# Changes to a minibinder against an Apea-like HEPN domain-containing protein

The target was an Apea-like HEPN domain-containing protein from Mycobacteriales.

Target sequence: MTTVEVELINIAVAIEYWVGACKKDSGSRPQWTKVKNRGYAELLAMHVGSEFREFVGGDECKWARLFWDRYTALKHDPLVSYDSYEISTLMRSGRILLMCALLNRVAGSKEPTRWICQSTQFYGLGERIQDLMASKPKLFRR

Starting binder: MTEEEWKQLLYEILKEYFGEVDEDEPIGDAAFALKDPIADFVIEHSEEIENATDEELKELLIKYKEEK

In silico complex, binder last:
Amino acid sequence: MTTVEVELINIAVAIEYWVGACKKDSGSRPQWTKVKNRGYAELLAMHVGSEFREFVGGDECKWARLFWDRYTALKHDPLVSYDSYEISTLMRSGRILLMCALLNRVAGSKEPTRWICQSTQFYGLGERIQDLMASKPKLFRR
Amino acid sequence: MTEEEWKQLLYEILKEYFGEVDEDEPIGDAAFALKDPIADFVIEHSEEIENATDEELKELLIKYKEEK
């Protein structure tokens, strides 16, 4: 298993922990108790702000399903082989998602998501993610 | 937390993750980051995060960064 594959697993586990930890007590936090029908990355991606949706190519649920599909596959069979550029791109976009979620909470608004996803510092990563999502099979569009 | 305050926190965290982060450089050089301190923070402190107010979470994150 490569370093980027290990880091994809690590960020996916962190997202799961974050969503679980955010289920309590805040009117500004998502209502995670209704999450049985949606994955953790999907819920978080829908929550952090519409600028993340645009950052990942317009369909944050498709992005989240691809991300979780790769995580699940690598977790259960570390001999499965994926393109390392794809895995790196998903891993880095997962890091952006969690970064947005954490900073939104300490900021008390979704301005960190807007700033991060629209900034010139992250423009190159955004283009990589958007190109990746445009290249994916249609079965992930649902 | 003010816009300037969370931006400063973000830059401090990015320096921890990626070393010398230039405002003009893309943050695509994650190849040099062997670990993700935000991910590790969330995994290691999930119970504290669950029980924290937003202000307590800020303090916990700052403390975690200083301990690195």

All structures and binding outcomes described here were predicted by computation, not measured.

## 1. W6I/K7E/E23D

Carrying W6I/K7E/E23D, the binder was predicted to bind less readily than the starting design, which remained the reference (the best design so far). In binder helix 1, W6 had lain against target A107, E111, P112 and W115, whereas I6 reached only W115. Binder position 7 still met W115, but loop position 23 lost its backbone hydrogen bond to target Q121. Removing the broad aromatic ring was a plausible cause, although the changes were not separated.

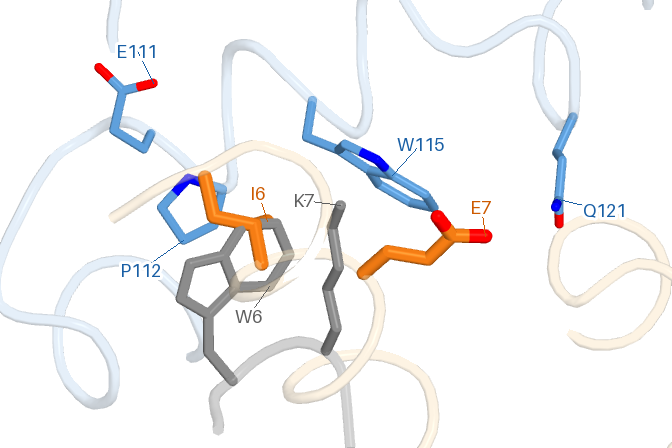
W6I/K7E near target E111, P112, W115 and Q121, with the old binder laid onto the new pose, old side chains gray, new ones orange and target residues blue. The close-ups each come from a single predicted structure, whose polar contacts are dashed; the text goes by what most predictions agree on, which may be fewer bonds.

## 2. D40N/V42W/D54Y

When D40N/V42W/D54Y was put into the reference, predicted affinity fell sharply, and the mutant could not be placed reliably on the target. Binder D40 had hydrogen-bonded to target N10, V42 had nestled among target A14, Y17, W18 and L98, and D54 had formed a salt bridge with target R105. Tryptophan may have overfilled the valine's site, while tyrosine removed the charge that complemented R105.

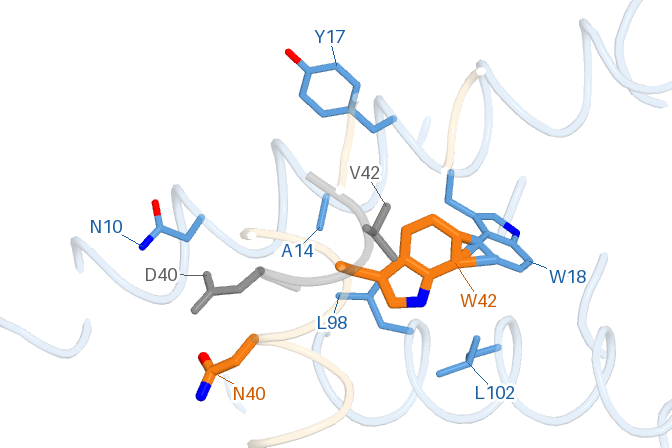
V42W and D40N with target N10, A14, Y17, W18, L98 and L102.

## 3. A33E/K35R/V42L

With A33E/K35R/V42L, all in helix 2, the modelled binder gripped the target worse. Its pose shifted, and L42 met target W18, L98 and L102 but no longer A14 or Y17. Binder E33 made no lasting contact, and R35 only grazed target R95 and M99. The longer leucine may have displaced the helix, although either of the other changes could have contributed.

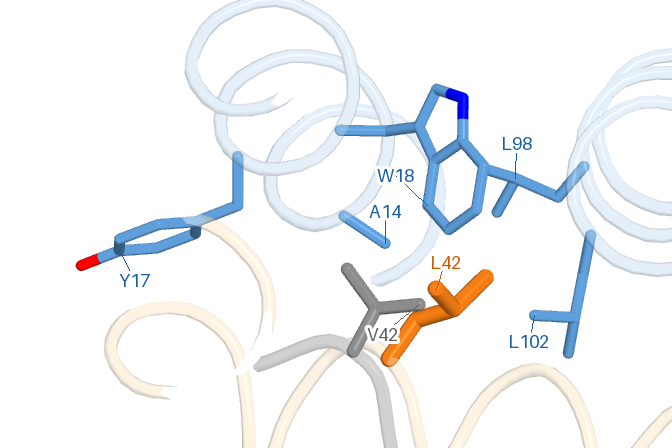
V42L with target A14, Y17, W18, L98 and L102.

## 4. Y17L

After Y17L in binder helix 1, the predicted affinity was much lower. No dependable pose emerged, even though the tyrosine had only brushed target M99. So light a contact did not explain the loss; the ring may have helped support the binder's own fold.

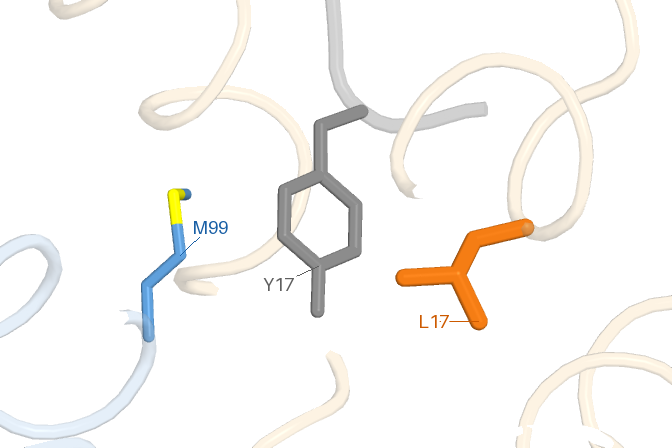
Y17L beside target M99, with the mutant laid onto the earlier design's pose.

## 5. L10V/A30D/E50W

L10V/A30D/E50W was a predicted impairment to binding. In binder helix 1, V10 kept target L103 and W115 but lost M99 and I116. In helix 2, D30 remained peripheral, near target R92. Binder W50 gave up the salt bridge to target K24, instead lying against A21, C22 and P30 and making a backbone hydrogen bond to R105. Binder E47 took over the pairing with K24, but the new contacts apparently did not offset what was lost.

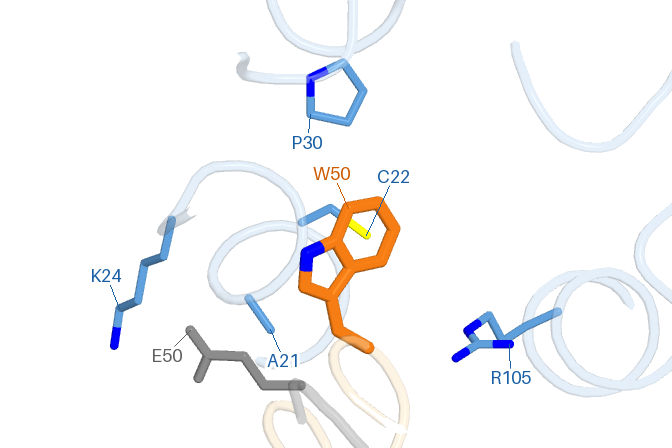
E50W with target A21, C22, K24, P30 and R105, the old binder laid onto the new pose.

## 6. I27Y/E50D/K58E

I27Y/E50D/K58E, when placed in the reference, shifted predicted binding very unfavorably and left the pose uncertain. Binder I27 had rested on target Q121 and F122, E50 had paired with target K24, and K58 had skimmed target V106. A bulky tyrosine might have fitted the target loop poorly, and the shorter aspartate might have fallen short of K24, but neither change was examined alone.

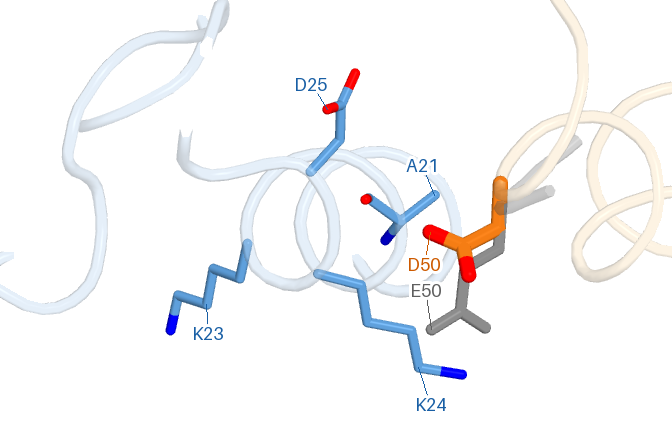
E50D with target A21, K23, K24 and D25.

## 7. I38A

Bearing I38A, the binder was expected to bind far less readily, and no reliable complex was obtained. From binder helix 2, I38 had covered target L98, M99 and L102. Trimming it to a methyl group probably left this hydrophobic patch underfilled, with nothing in this particular sequence to compensate.

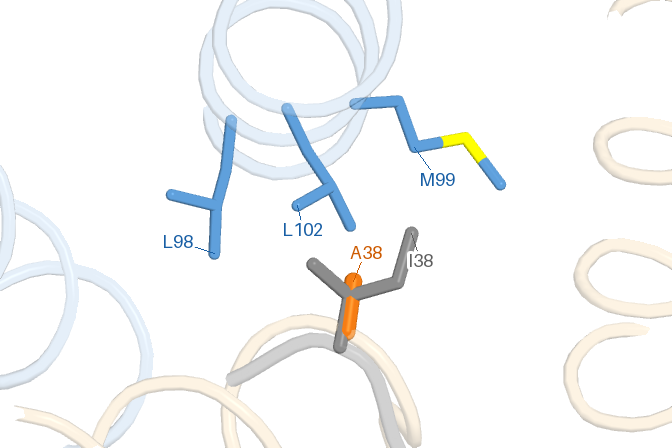
I38A with target L98, M99 and L102.

## 8. K15R

When K15R was introduced, predicted affinity held about level, and the reference was kept. Neither lysine nor arginine at this helix 1 position made a persistent contact with the target. An exchange that preserved the positive charge away from the interface presumably disturbed little.

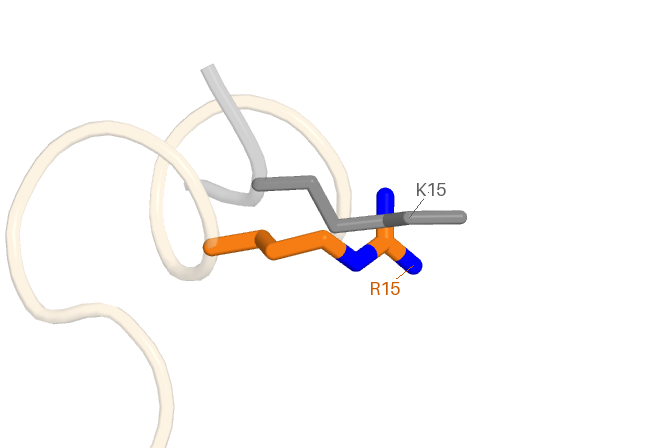
K15R, with no target residue close enough to be drawn.

## 9. I43L

With I43L, the binder was predicted to grip the target worse. Leucine met the same target residues as isoleucine, V13, A14 and Y17, but its helix 2 neighbor V42 lost contact with target Y17. Because the two side chains are isomers, the result suggested that branching mattered here as well as hydrophobicity.

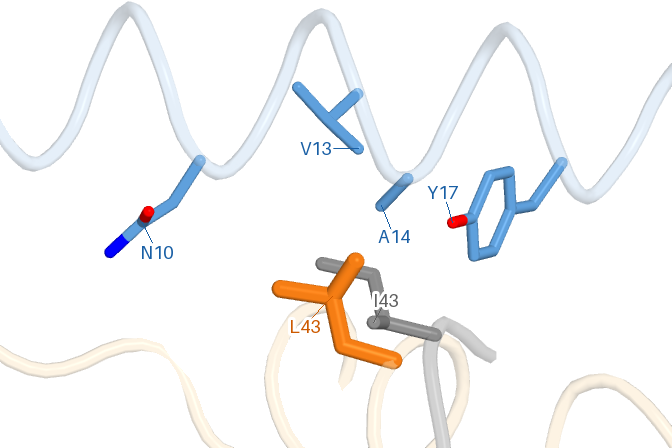
I43L with target N10, V13, A14 and Y17.

## 10. M1F/L10A/E23I

After M1F/L10A/E23I, the computed affinity was lower, and the binder's placement was unresolved. In the reference, binder M1 had touched target V106, L10 had spanned target M99, L103, W115 and I116, and E23 had made a backbone hydrogen bond to target Q121. Alanine was probably too small to replace that leucine, in line with the mutant containing L10V, although other changes were present both times.

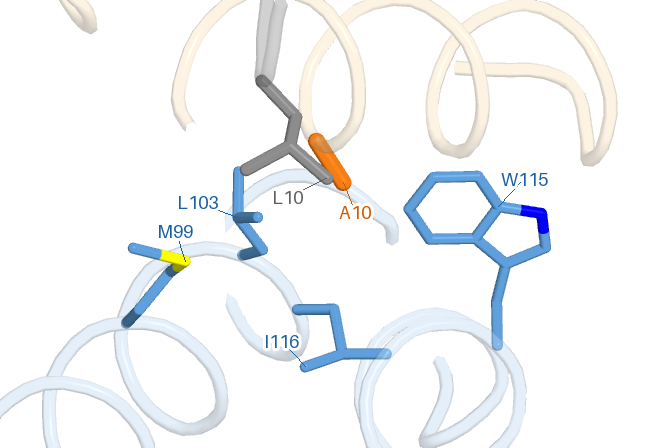
L10A with target M99, L103, W115 and I116, the mutant laid onto the earlier design's pose.

## 11. I49Y

Carrying I49Y, the binder was predicted to bind much less readily and had no well-defined pose. Near the end of binder helix 2, I49 had sat against target W18 and A21, with a backbone hydrogen bond to R105. The site appeared to suit a compact aliphatic group better than a long ring with a polar tip.

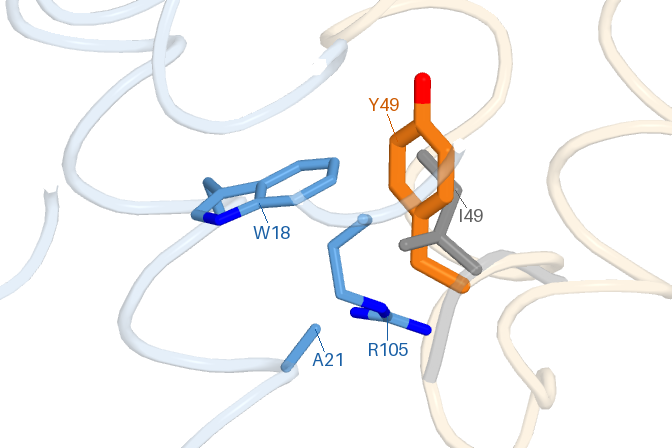
I49Y with target W18, A21 and R105.

## 12. I27L/A31L/I38A

When I27L/A31L/I38A was put into helix 2, predicted affinity rose sharply, and this mutant became the reference. Binder A31 had scarcely reached target R92, whereas L31 lay against the hydrophobic I116 and F122. Binder L27 retained contact with F122 and a backbone hydrogen bond to target Q121, while A38 only grazed target M99 and L102. The pose shifted: binder W6 left target A107 and E111 and gained S119, and binder E3 hydrogen-bonded to target T120.

Since I38A alone had been very damaging, the leucines, singly or together, evidently altered what position 38 needed to supply. New packing by L31 was a likely explanation, but no mutant isolated it.

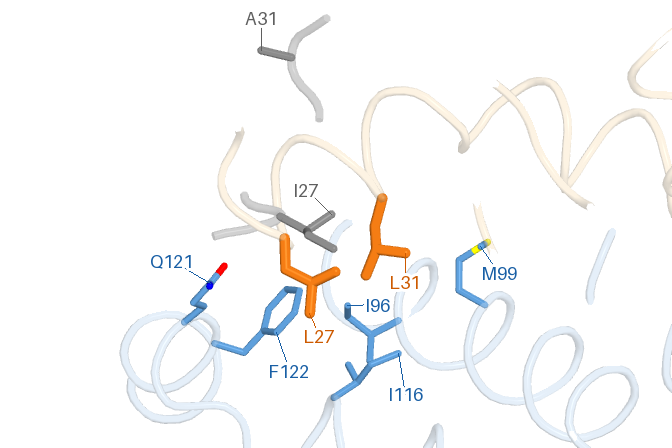
I27L/A31L with target I96, M99, I116, Q121 and F122, the old binder laid onto the new pose.

## 13. K7R

With K7R, the modelled grip was far worse than that of the new reference. In binder helix 1, K7 had lightly touched target Q121, whereas R7 settled on target W115. Binder W6 lost both W115 and S119, and binder E3 lost its bond to target T120. Arginine seemed to have displaced the neighboring tryptophan, a cost not repaid by gains such as a salt bridge from binder D36 to target R95.

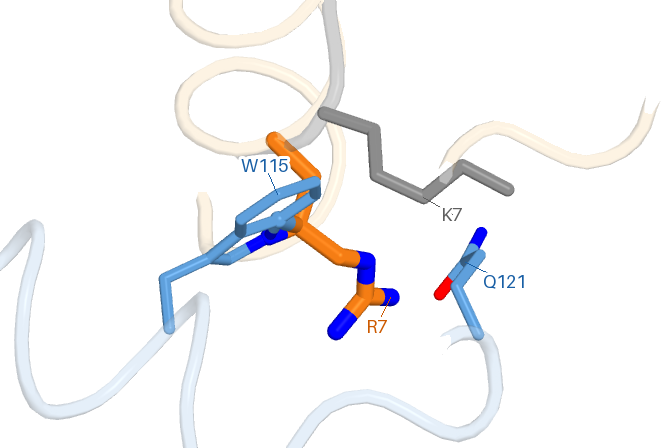
K7R with target W115 and Q121.

## 14. F32Y

After F32Y, the predicted affinity was higher, and the change was carried forward. In binder helix 2, F32 had leaned on target R92 and R95, and Y32 kept only R95. Elsewhere, binder I13 gained target V106 and binder A38 closed onto target M99. The hydroxyl may have suited this charged edge of the site while letting the hydrophobic face seat more closely.

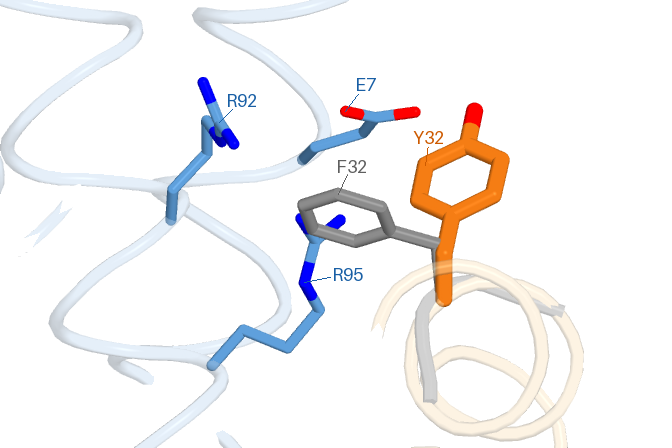
F32Y with target E7, R92 and R95.

## 15. P26K/A38D/D54E

P26K/A38D/D54E was a large predicted impairment and yielded no trustworthy pose. Binder P26 had lain in a loop at the fringe of target Q121, A38 had contacted target M99, and D54 had paired with target R105. Forcing a charged aspartate against the hydrophobic surface at M99 was a likely penalty, although losing the proline or lengthening the acid at position 54 could also have mattered.

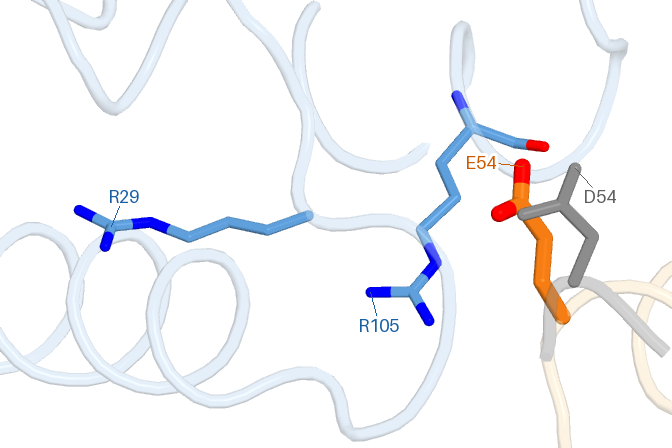
D54E with target R29 and R105.

## 16. D40Y

D40Y, when placed in the reference, shifted computed binding very unfavorably, and the complex could not be modelled with confidence. By this stage, D40 in binder helix 2 made only glancing contact with target N10, too little to explain the result. Either the added bulk or the lost charge may have been responsible.

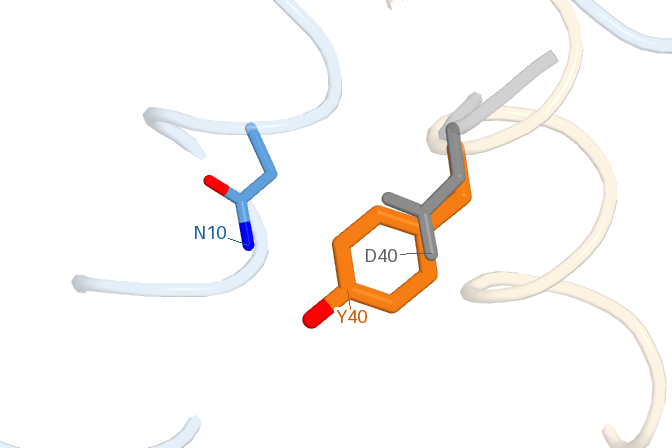
D40Y with target N10.

## 17. A33R

Bearing A33R, the binder was predicted to bind more readily, and it became the reference. Neither residue at this helix 2 position held a stable contact with the target, so the benefit was probably indirect. Binder L31 gained contact with target M99, and binder K35 no longer held its positive charge close to that of target R95. A small adjustment of the helix may thus have improved packing and eased repulsion.

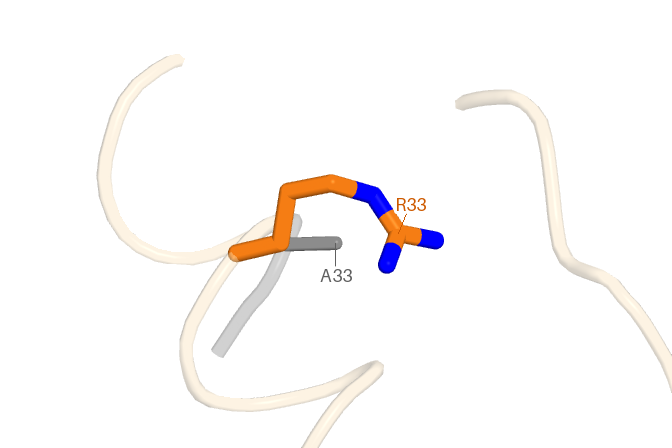
A33R, with no target residue near enough to be drawn.

## 18. L34Y

When L34Y was introduced, predicted affinity fell steeply. Both side chains merely skirted target M99, but the surrounding interface loosened: binder L31 and K35 lost M99, and binder F18 lost target L102. The larger ring in helix 2 may have disturbed how the binder's helices fitted together.

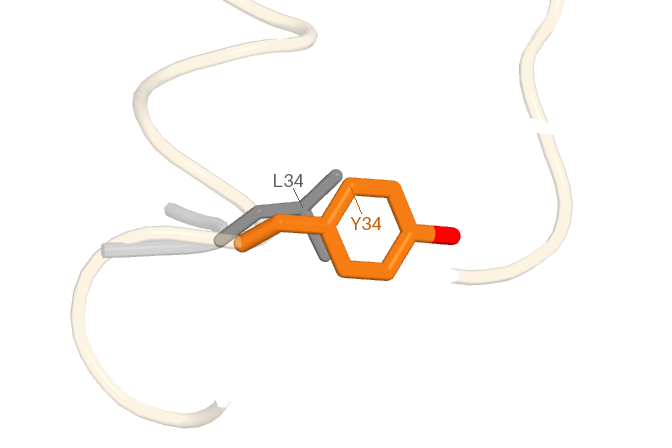
L34Y, with no target residue close enough to be shown.

## 19. E3A

With E3A, the binder was expected to grip the target about the same, and the change was not kept. Early in binder helix 1, E3 by now only brushed target S119 and T120, and A3 was similarly marginal beside R114 and W115. A new hydrogen bond from binder E47 to target Y17 brought no evident net gain.

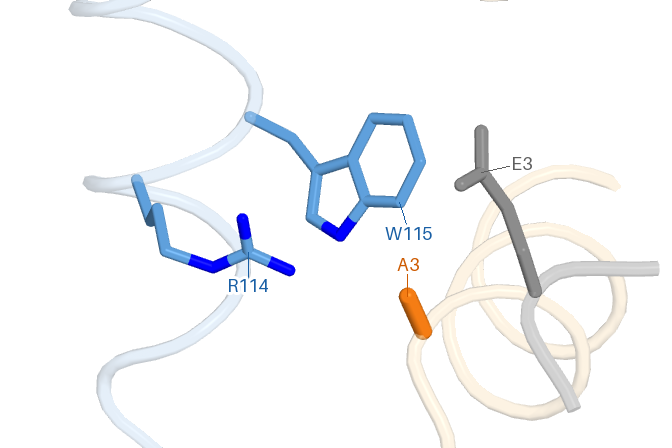
E3A with target R114 and W115, the old binder laid onto the new pose.

## The final design and what the predictions favored

The best design was mutant 17, which differed from the start by I27L/A31L/F32Y/A33R/I38A. It was predicted to bind far better than the starting binder, and its interface was modelled with confidence.

Final binder: MTEEEWKQLLYEILKEYFGEVDEDEPLGDALYRLKDPAADFVIEHSEEIENATDEELKELLIKYKEEK

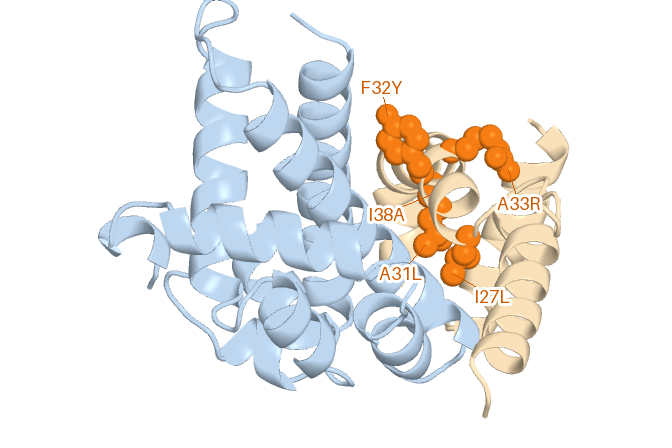
The whole final complex, with the target pale blue, the binder pale orange and the side chains that differ from the start as orange spheres.

The predictions favored broad hydrophobic coverage of target M99, L102, L103, V106, W115, I116 and F122. In the final model, this came largely from the binder's aromatic W6, Y17 and F18 and its leucines L10 and L31, while L27 made a backbone hydrogen bond to target Q121. Alanine sufficed at binder position 38 only in the company of L27 and L31. The target patch formed by V13, A14, Y17 and W18 was best served by the compact, beta-branched binder residues V42, I43 and I49.

Around these patches, the favored design used complementary polar groups. Binder E50 and D54 formed salt bridges with target K24 and R105, and target E7 received a hydrogen bond from binder Y32 and a salt bridge from binder K35. Arginine was preferred to alanine at binder position 33 despite lacking a steady contact, and positions 3 and 15 tolerated the changes tried.

The predictions argued against tyrosine at binder positions 34, 40 and 49 and against leucine at 17. Less certainly, because the evidence came from combined changes, they disfavored shrinking W6 or L10, enlarging V42 or placing a charge at 38. Even the conservative K7R and I43L were unfavorable, which suggested that this target required side chains of a fitting shape as well as a fitting chemistry.